The target was an alpha/beta hydrolase from Bacteroidota, of which the sequence studied may represent a single domain. Its binding site comprised an exposed strand edge, the neighbouring face of the sheet, a helix and nearby loops. All structures and binding outcomes described here came from computation, and none was measured.

Target sequence: MKNGKDTIAFNFTIESVLFESSNGNNLNGWVLKPKNVKPTITLLHFHGNAGFLLSQYERITPMIKYGFQIFVFDYSGFGFSEGKATRKNVLIDANSALSYVKSRSDINDTKLVIYGQSLGGNLSAVVANERQVDIDGLVIEGAFSSHKDIAAERAGIFGRVFVSEKYSAYKAIRNFTKPVLIIHSKQDEVVPFEMGLKIFDNANSPKEFYEIKECHLCGPIIYANNISQKIKNMLTDYKEQ

Starting binder, a 74-residue minibinder: MIIELEDGITVKLPDEPSLESLLGVIAIVKSISPKAAKQLVDILAENYPVEGFTREEFRRFGREFLEELERRRR

Structure prediction before any mutation:
């Protein structure tokens, strides 16, 4: 049962952890747990490449107010994690973070949802597709549909032709069969809105598209309550076959 | 170790946390409660010596770190 409204917003525990990625790098992570509410859903956050520590974390931490357990970590070469920030490493790191959270009894007793933002959104479609048995749902916010698509947006046909397509969100999502929530701002100035639509069009049901208005990755900052309800509903409505 | 902060925030750290993990947890707390983050810096400065810092040096460094995080917000 929730305590009174005066304390739910800031009542939580933060556990600092260090875990080893399969590339050998030690990565910093944090387990955020609400007090006074037994969490039933964990969000595994795949961060983007925008900003520094604070701007990455504040894009997801508002969700703690709605009873979610959250795992936040820094990829290799981001924040204070070891190693170099490369597309290869972030994929390895994301898979290693998923394995780490699945090994924890306090997280393993909950439904697990990957929440990927921007670069992390593209990455999350790939990881979720490869690891479907390990998760219960997927949220993708402000993500580009593929590296070729975002390169074309920035450099036209030459960007598309000369950028290698190592993995892509819109292709990976075609094979993902658990609930998906796609969130994208109509006014996103970093990742065009149509890239979110492309991911959504390629996703399987059950799926929902949540159009928001403000800035790139403003979802949890402005719409945490609505996003919370959508995540809870998609997990409650889903019947595993 | 366990540190109780304002706004109902509890921080759990390993027994000998690195400077890197301390800065990370300060940033996480800052993203939720700026006043609890200031309190965390003060508690760490008073109670958990960091190699290479006096208590006063760490408090100043921690306060400057919080200000730098705020400057980098948009």
């Amino acid at each position: 049962m929730k305590n009174g409204k005066d304390t739910i917003a800031f009542n939580f525990t933060i556990e600092s952890v260090l875990f080893e990625s399969s590339n050998g790098n030690n990565l910093n992570g944090w387990v955020l747990k609400p007090k006074n509410v037994k969490p039933t859903i964990t969000l595994l956050h795949f961060h983007g490449n925008a900003g520094f520590l604070l701007s990455q974390y504040e894009r997801i931490t508002p969700m703690i107010k709605y009873g979610f357990q959250i795992f936040v970590f820094d990829y290799s070469g981001f924040g204070f994690s070891e190693g170099k920030a490369t597309r290869k490493n972030v994929l390895i790191d994301a898979n290693s973070a998923l394995s780490y959270v699945k090994s924890r009894s306090d997280i393993n007793d909950t439904k697990l949802v990957i929440y990927g933002q921007s670069l992390g959104g593209n990455l999350s479609a790939v990881v979720a597709n490869e690891r479907q048995v390990d998760i219960d749902g997927l949220v993708i916010e402000g993500a580009f549909s593929s590296h070729k698509d975002i390169a074309a947006e920035r450099a036209g046909i030459f960007g598309r032709v000369f950028v290698s397509e190592k993995y892509s969100a819109y292709k990976a999502i075609r094979n993902f069969t658990k609930p998906v929530l796609i969130i994208h701002s109509k006014q996103d100035e970093v990742v065009p809105f149509e890239m979110g639509l492309k991911i959504f069009d390629n996703a399987n049901s059950p799926k929902e598209f949540y159009e928001i208005k403000e800035c790139h990755l403003c979802g949890p900052i402005i719409y945490a309550n609505n996003i919370s309800q959508k995540i809870k509903n998609m997990l409650t409505d889903y019947k595993e076959q | 170790m366990i540190i109780e902060l304002e706004d109902g925030i509890t921080v759990k750290l390993p027994d000998e946390p690195s400077l890197e993990s301390l800065l990370g947890v300060i940033a996480i707390v800052k993203s939720i409660s700026p006043k609890a983050a200031k309190q965390l810096v003060d508690i760490l400065a008073e109670n958990y010596p960091v190699e290479g810092f006096t208590r006063e040096e760490f408090r100043r460094f921690g306060r400057e770190f919080l200000e730098e995080l705020e400057r980098r917000r948009r």

In the starting model, the binder's second strand paired with the target's backbone at F12, I14 and S16. Its first helix lay across target W30, L32 and Y57, and its third helix reached target F52, L54 and E58. Each variant was built on the running best, initially this design, and compared with it.

## Variant 1: positions 7 and 10

With D7→T/T10→M, the binder was predicted to underperform the running best. In the second strand, M10 preserved the backbone pairing but gave up threonine's contact with target T13 and its hydrogen bond to target K35. Loop position 7 stayed peripheral, so the missing hydroxyl was a plausible cause, although neither mutation was tested alone.

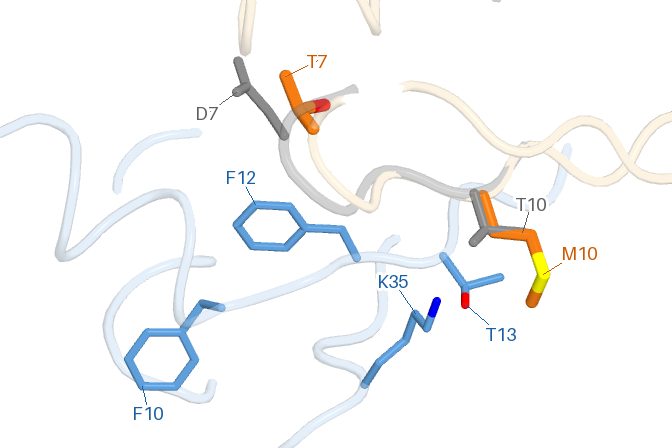
T10→M and D7→T near target F10, F12, T13 and K35, with old side chains in gray, new ones in orange and target residues in blue. Only one of the repeated predictions is pictured each time, with dashes for its possible hydrogen bonds; only those that persist from model to model count as bonds in the text.

## Variant 2: positions 8 and 74

G8→Q/R74→S produced a predicted regression from the running best. In the loop before the second strand, Q8 gained a hydrogen bond to target N11 but lost glycine's backbone pairing with target F12. Terminal position 74 made no lasting contact in either form. Glycine may have allowed a backbone shape that glutamine adopted less readily.

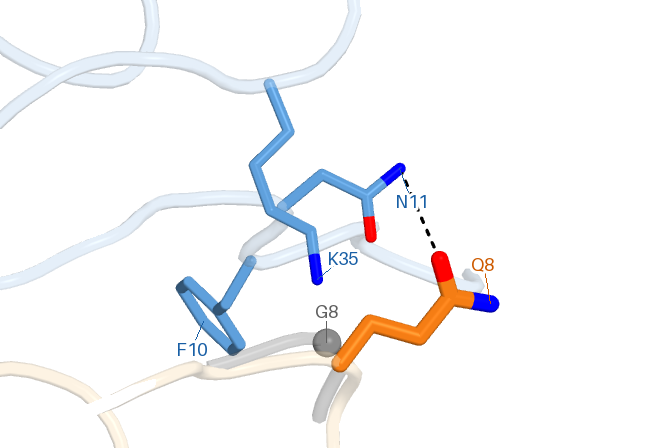
G8→Q beside target F10, N11 and K35.

## Variant 3: positions 4 and 28

With E4→V/I28→A in place, predicted binding fell sharply. From the first helix, I28 had nestled among target I14, W30, L32 and Y57, whereas alanine reached only W30 and Y57. E4, in the first strand, had merely grazed target K35, and valine made no lasting contact. An underfilled hydrophobic pocket was the likelier explanation.

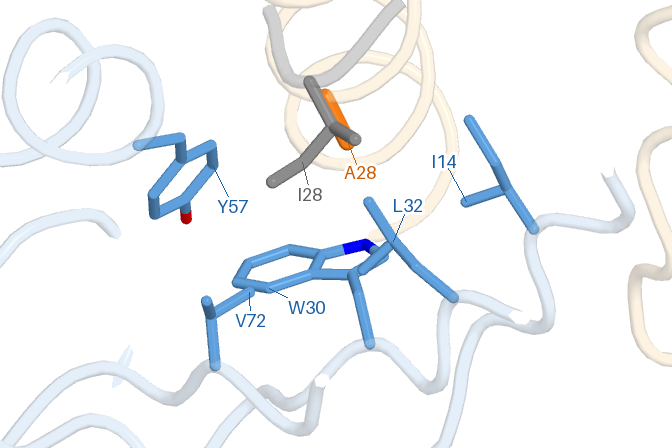
I28→A among target I14, W30, L32, Y57 and V72.

## Variant 4: positions 23 and 72

In the L23→F/R72→K variant, the modelled association was about as strong as in the running best. F23 in the first helix rested against target F80, as leucine had, and K72 in the third helix took over arginine's contact with target F52. Both mutations conserved the side chain's general character, and neither was retained.

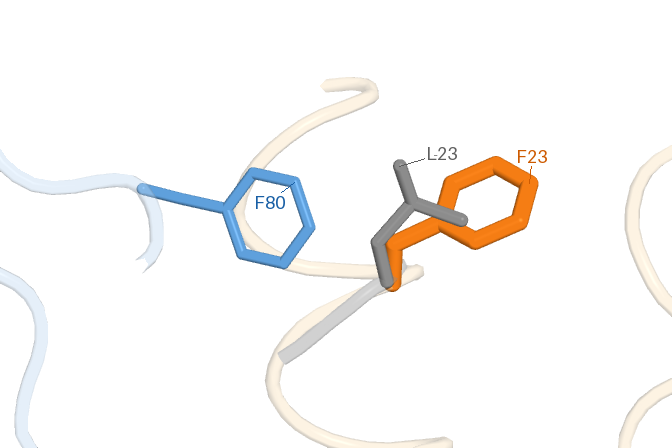
L23→F against target F80.

## Variant 5: positions 4 and 12

The binder carrying E4→D/K12→I was predicted to hold the target more tightly and became the running best. I12 kept the backbone hydrogen bonds to target I14 and S16 and still lay against E15, though no longer T13. D4 lost a marginal contact with target K35. The contacts did not explain the gain, but β-branched isoleucine favors strand conformations and may have steadied the pairing.

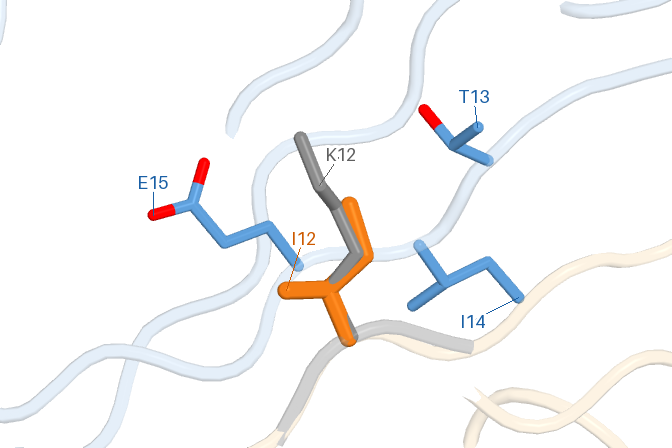
K12→I alongside target T13, I14 and E15.

## Variant 6: positions 7 and 8

The D7→I/G8→Q binder was computed to fall far short of the running best. I7 now leaned on target F12, while Q8 touched target N11 and paired with the backbone of both F10 and F12. The binder's first strand also engaged the target's N-terminal segment, although binder I28 lost contact with target V72. The added contacts left so large a decline unexplained; strain in the glycine-free loop was one possibility.

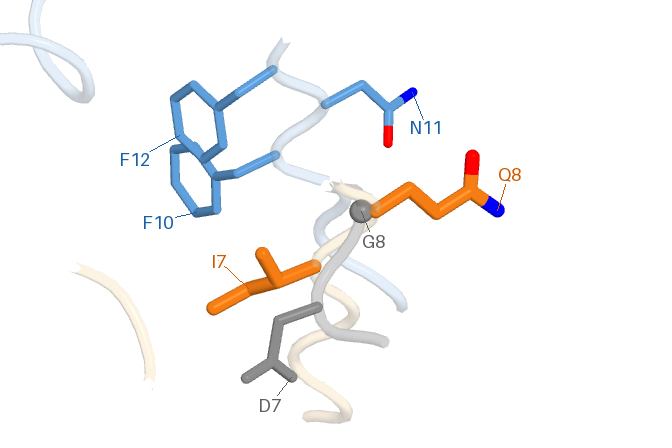
G8→Q and D7→I near target F10, N11 and F12.

## Variant 7: positions 29 and 31

V29→L/S31→I yielded a binder predicted to perform below the running best. Both first-helix residues extended their reach, L29 to target I14 and I31 to target L54. However, isoleucine could not reproduce the serine's hydrogen bond to target T61, and the binder's strand lost contacts with target T13 and I14. The extra nonpolar bulk apparently did not compensate.

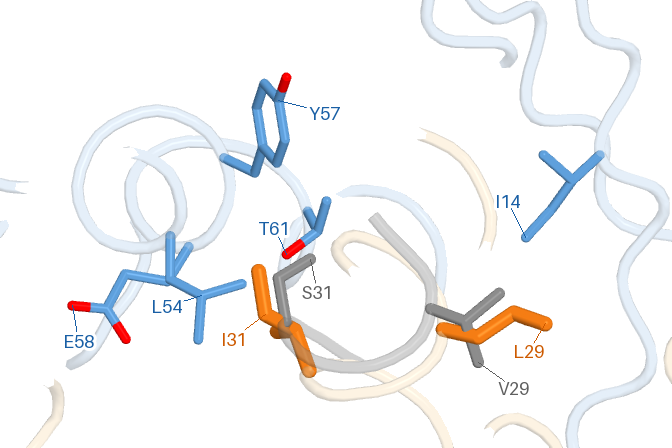
S31→I and V29→L with target I14, L54, Y57, E58 and T61.

## Variant 8: positions 65 and 70

For F65→D/E70→Y, the model indicated a step back from the running best. In the third helix, F65 had lain against target F80, whereas aspartate found no stable partner. Y70 reached target G79 and F80, which glutamate had not, and the helix's other contacts shifted. Placing a charge where an aromatic ring had met a nonpolar surface probably disturbed the helix's seating.

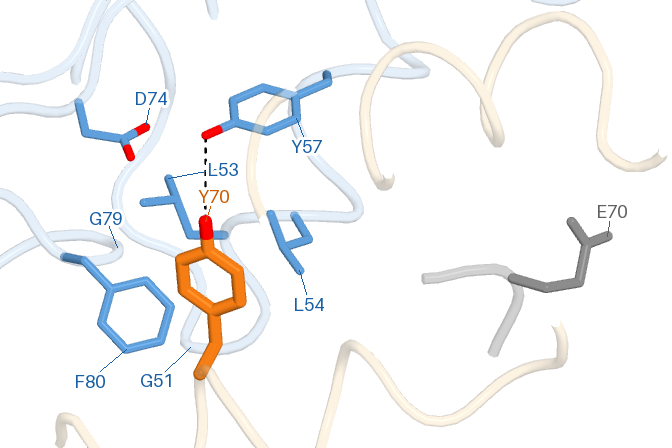
E70→Y near target L54, Y57, G79 and F80, with the old binder laid onto the new pose.

## Variant 9: positions 32 and 72

Once I32→A/R72→E was introduced, predicted binding weakened. I32, in the first helix, had spanned target F12 and T61, while alanine touched only F12. E72 remained against target F52 but reversed the charge on a helix that also faced target E58. Either reduced hydrophobic coverage or less favorable electrostatics could have been responsible.

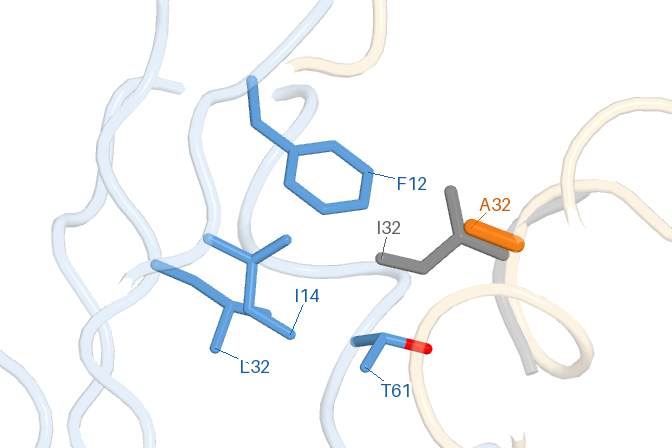
I32→A among target F12, I14, L32 and T61.

## Variant 10: positions 13 and 31

In the L13→D/S31→F variant, the computed interaction was far weaker than in the running best. D13, in the second strand, added a hydrogen bond to target S16. F31 met target S55 and E58 but lost both the contact with Y57 and the hydrogen bond to T61. The ring seemed too bulky for this spot, though replacing the leucine with a charge may also have harmed the binder's fold.

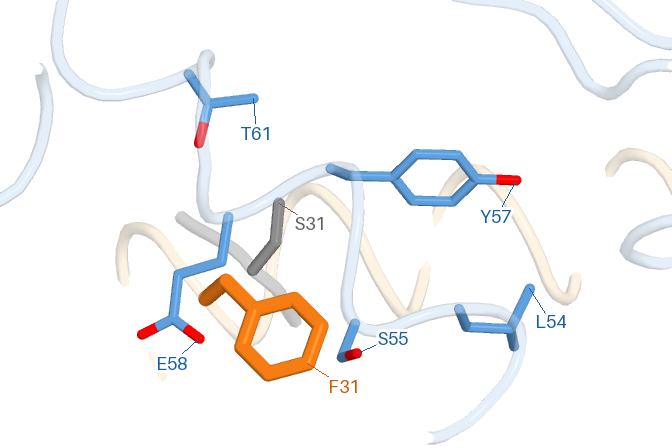
F31 from the S31→F mutation beside target L54, S55, Y57, E58 and T61.

## Variant 11: positions 8 and 11

With G8→S/V11→Y, the binder was expected to grip the target more loosely. S8 kept the pairing with target F12 and added a hydrogen bond to the F10 backbone. Unlike valine, Y11 pressed against target I14 and hydrogen-bonded to S16, but binder I12 lost its backbone bond to S16 and its contact with target E15. The tyrosine may have pried open that end of the paired strands.

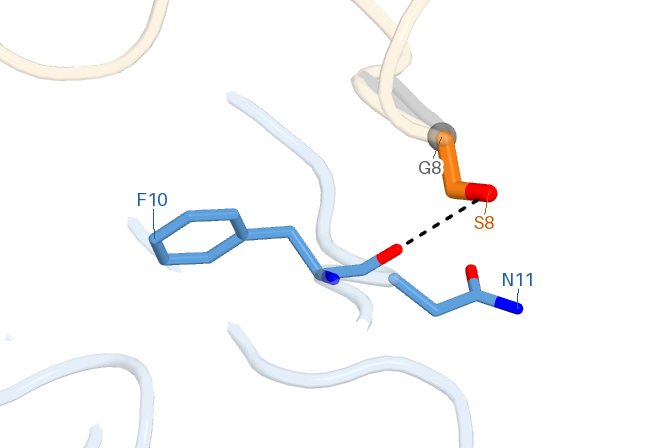
G8→S next to target F10 and N11.

## Variant 12: positions 10 and 32

The T10→V/I32→N binder fared worse than the running best in the prediction. Valine resembled threonine in shape and kept the strand pairing and the contact with target T13, but touched target K35 without hydrogen-bonding to it. N32 lost target T61 and set a polar amide against target F12. Both were plausible costs, and the first echoed the earlier methionine substitution.

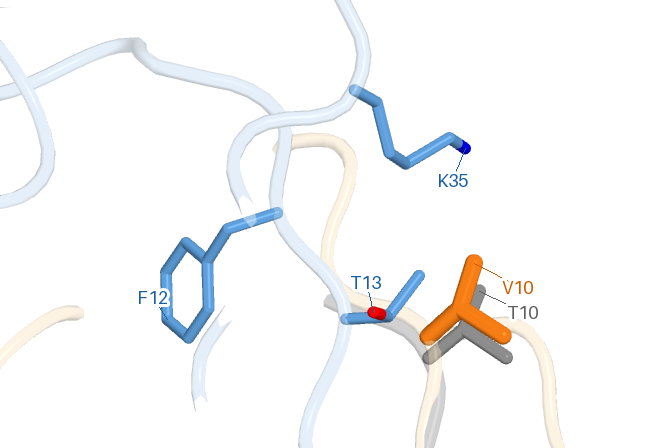
T10→V with target F12, T13 and K35.

## Variant 13: positions 20 and 31

With E20→G/S31→T, the binder was predicted to outperform the running best, which it replaced. T31 retained serine's hydrogen bond to target T61 and its contacts with Y57 and E58. Glycine largely withdrew position 20, early in the first helix, from target F80. Elsewhere, binder V25, I28 and F65 gained contacts with target I14, L32 and F52, respectively, while binder I32 lost T61. Adding a methyl group while keeping the hydroxyl may have helped, as may removing a charge beside an aromatic ring.

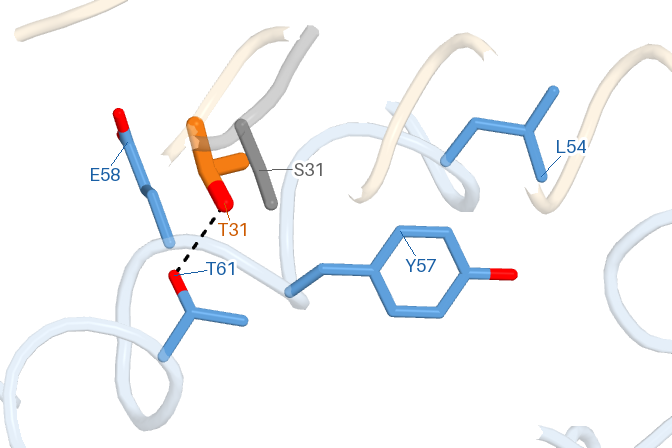
S31→T among target L54, Y57, E58 and T61.

## Variant 14: positions 18 and 28

S18→W/I28→A brought a large predicted regression from the running best. W18, in the loop before the first helix, reached target F80, which serine had not. A28, however, lost the pocket almost entirely, only brushing target I14, and binder A27 parted from target Y57. A steep decline with a different partner mutation strengthened the inference that position 28 needed hydrophobic bulk.

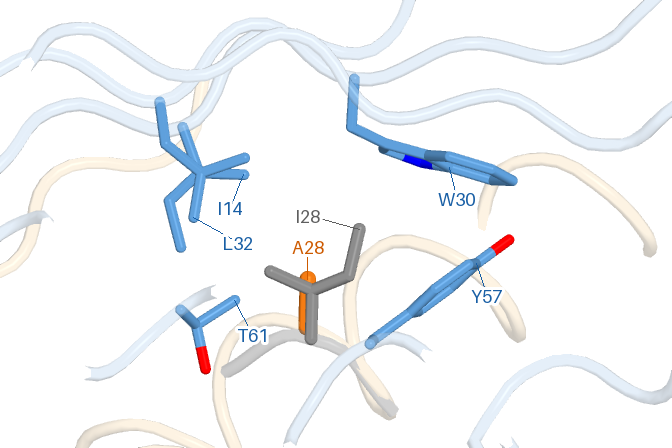
I28→A with target I14, W30, L32, Y57 and T61.

## Variant 15: positions 21 and 24

With S21→A/G24→N in the first helix, modelled binding dropped. Position 21 touched the target only lightly in either form. G24 had just skimmed target W30 and Y57, whereas asparagine pressed against W30 and F80. Binder V25 lost target I14 and W30, and binder I28 lost target L32, suggesting that the new side chain propped the helix away from the sheet.

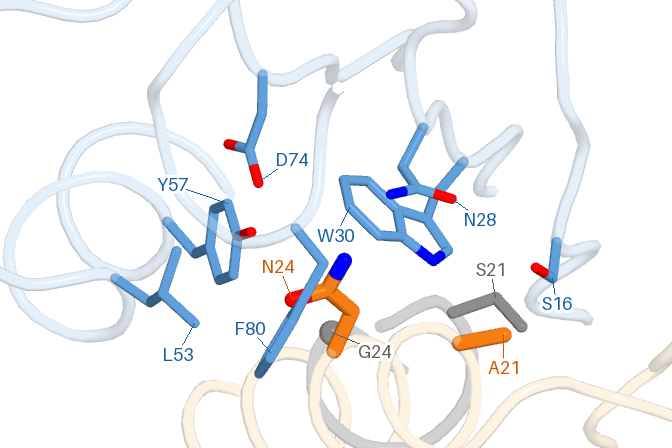
G24→N and S21→A near target S16, N28, W30, Y57 and F80.

## Variant 16: positions 21 and 29

In the S21→A/V29→A variant, the predicted association was stronger than in the running best, and both mutations were kept. Like their predecessors, A21 only grazed target S16, N28 and W30, and A29 only grazed target I14. Binder I9 regained target I14 and binder L19 reached F80, although V25 lost W30. Alanine's helical preference may have stabilized the first helix. Since S21→A appeared here too, the preceding decline more likely arose from G24→N.

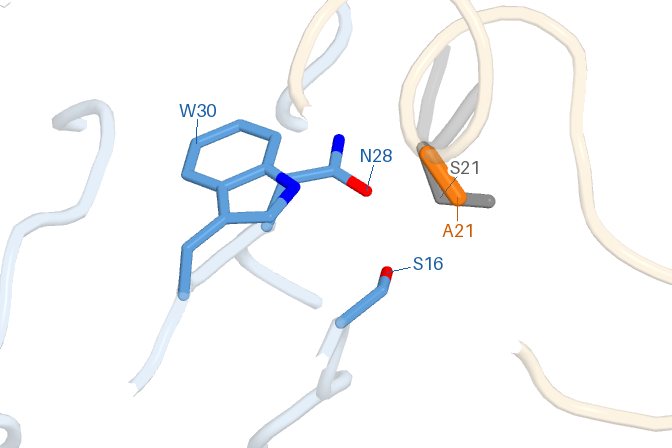
S21→A beside target S16, N28 and W30.

## What the predictions favored

Variant 16 was the best design overall, carrying E4→D/K12→I/E20→G/S21→A/V29→A/S31→T. It was predicted to bind far better than the starting design, and its interface was modelled with confidence.

Final sequence: MIIDLEDGITVILPDEPSLGALLGVIAIAKTISPKAAKQLVDILAENYPVEGFTREEFRRFGREFLEELERRRR

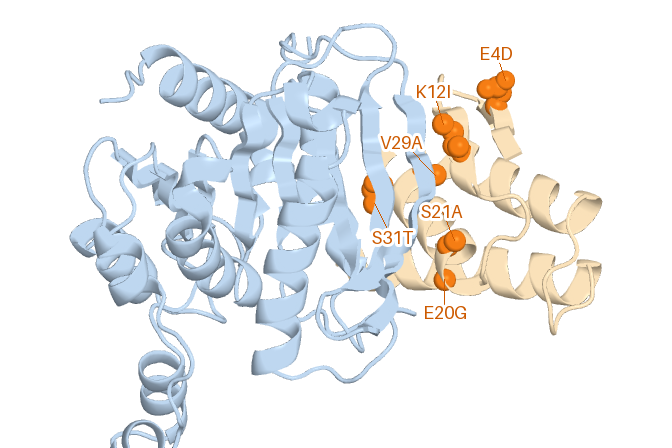
The final complex, with the target in pale blue, the binder in pale orange and side chains that differ from the start as orange spheres.

Because the mutations came in pairs, preferences at single positions remained inferences. Along the target's F12–S16 edge, the predictions favored an intact paired strand, with glycine at binder position 8, threonine at 10 to hydrogen-bond with target K35, and isoleucine at 12. In the first helix, they favored a large hydrophobic residue at 28 to fill the pocket of target I14, W30, L32 and Y57, a small hydroxyl-bearing residue at 31 for target T61, and isoleucine at 32 against target F12. Target F80 accepted leucine or phenylalanine at 23. The third helix covered target F52 with F65 and L69, and its R73 formed a salt bridge with target E58.

Small residues were preferred at binder positions 20, 21, 24 and 29. The predictions argued against shrinking I28 or I32, removing the hydroxyl at 10 or 31, replacing G8, and placing acids at 13, 65 or 72. They also discouraged bulk at 11, 24 or 31, where new contacts came at the expense of existing ones.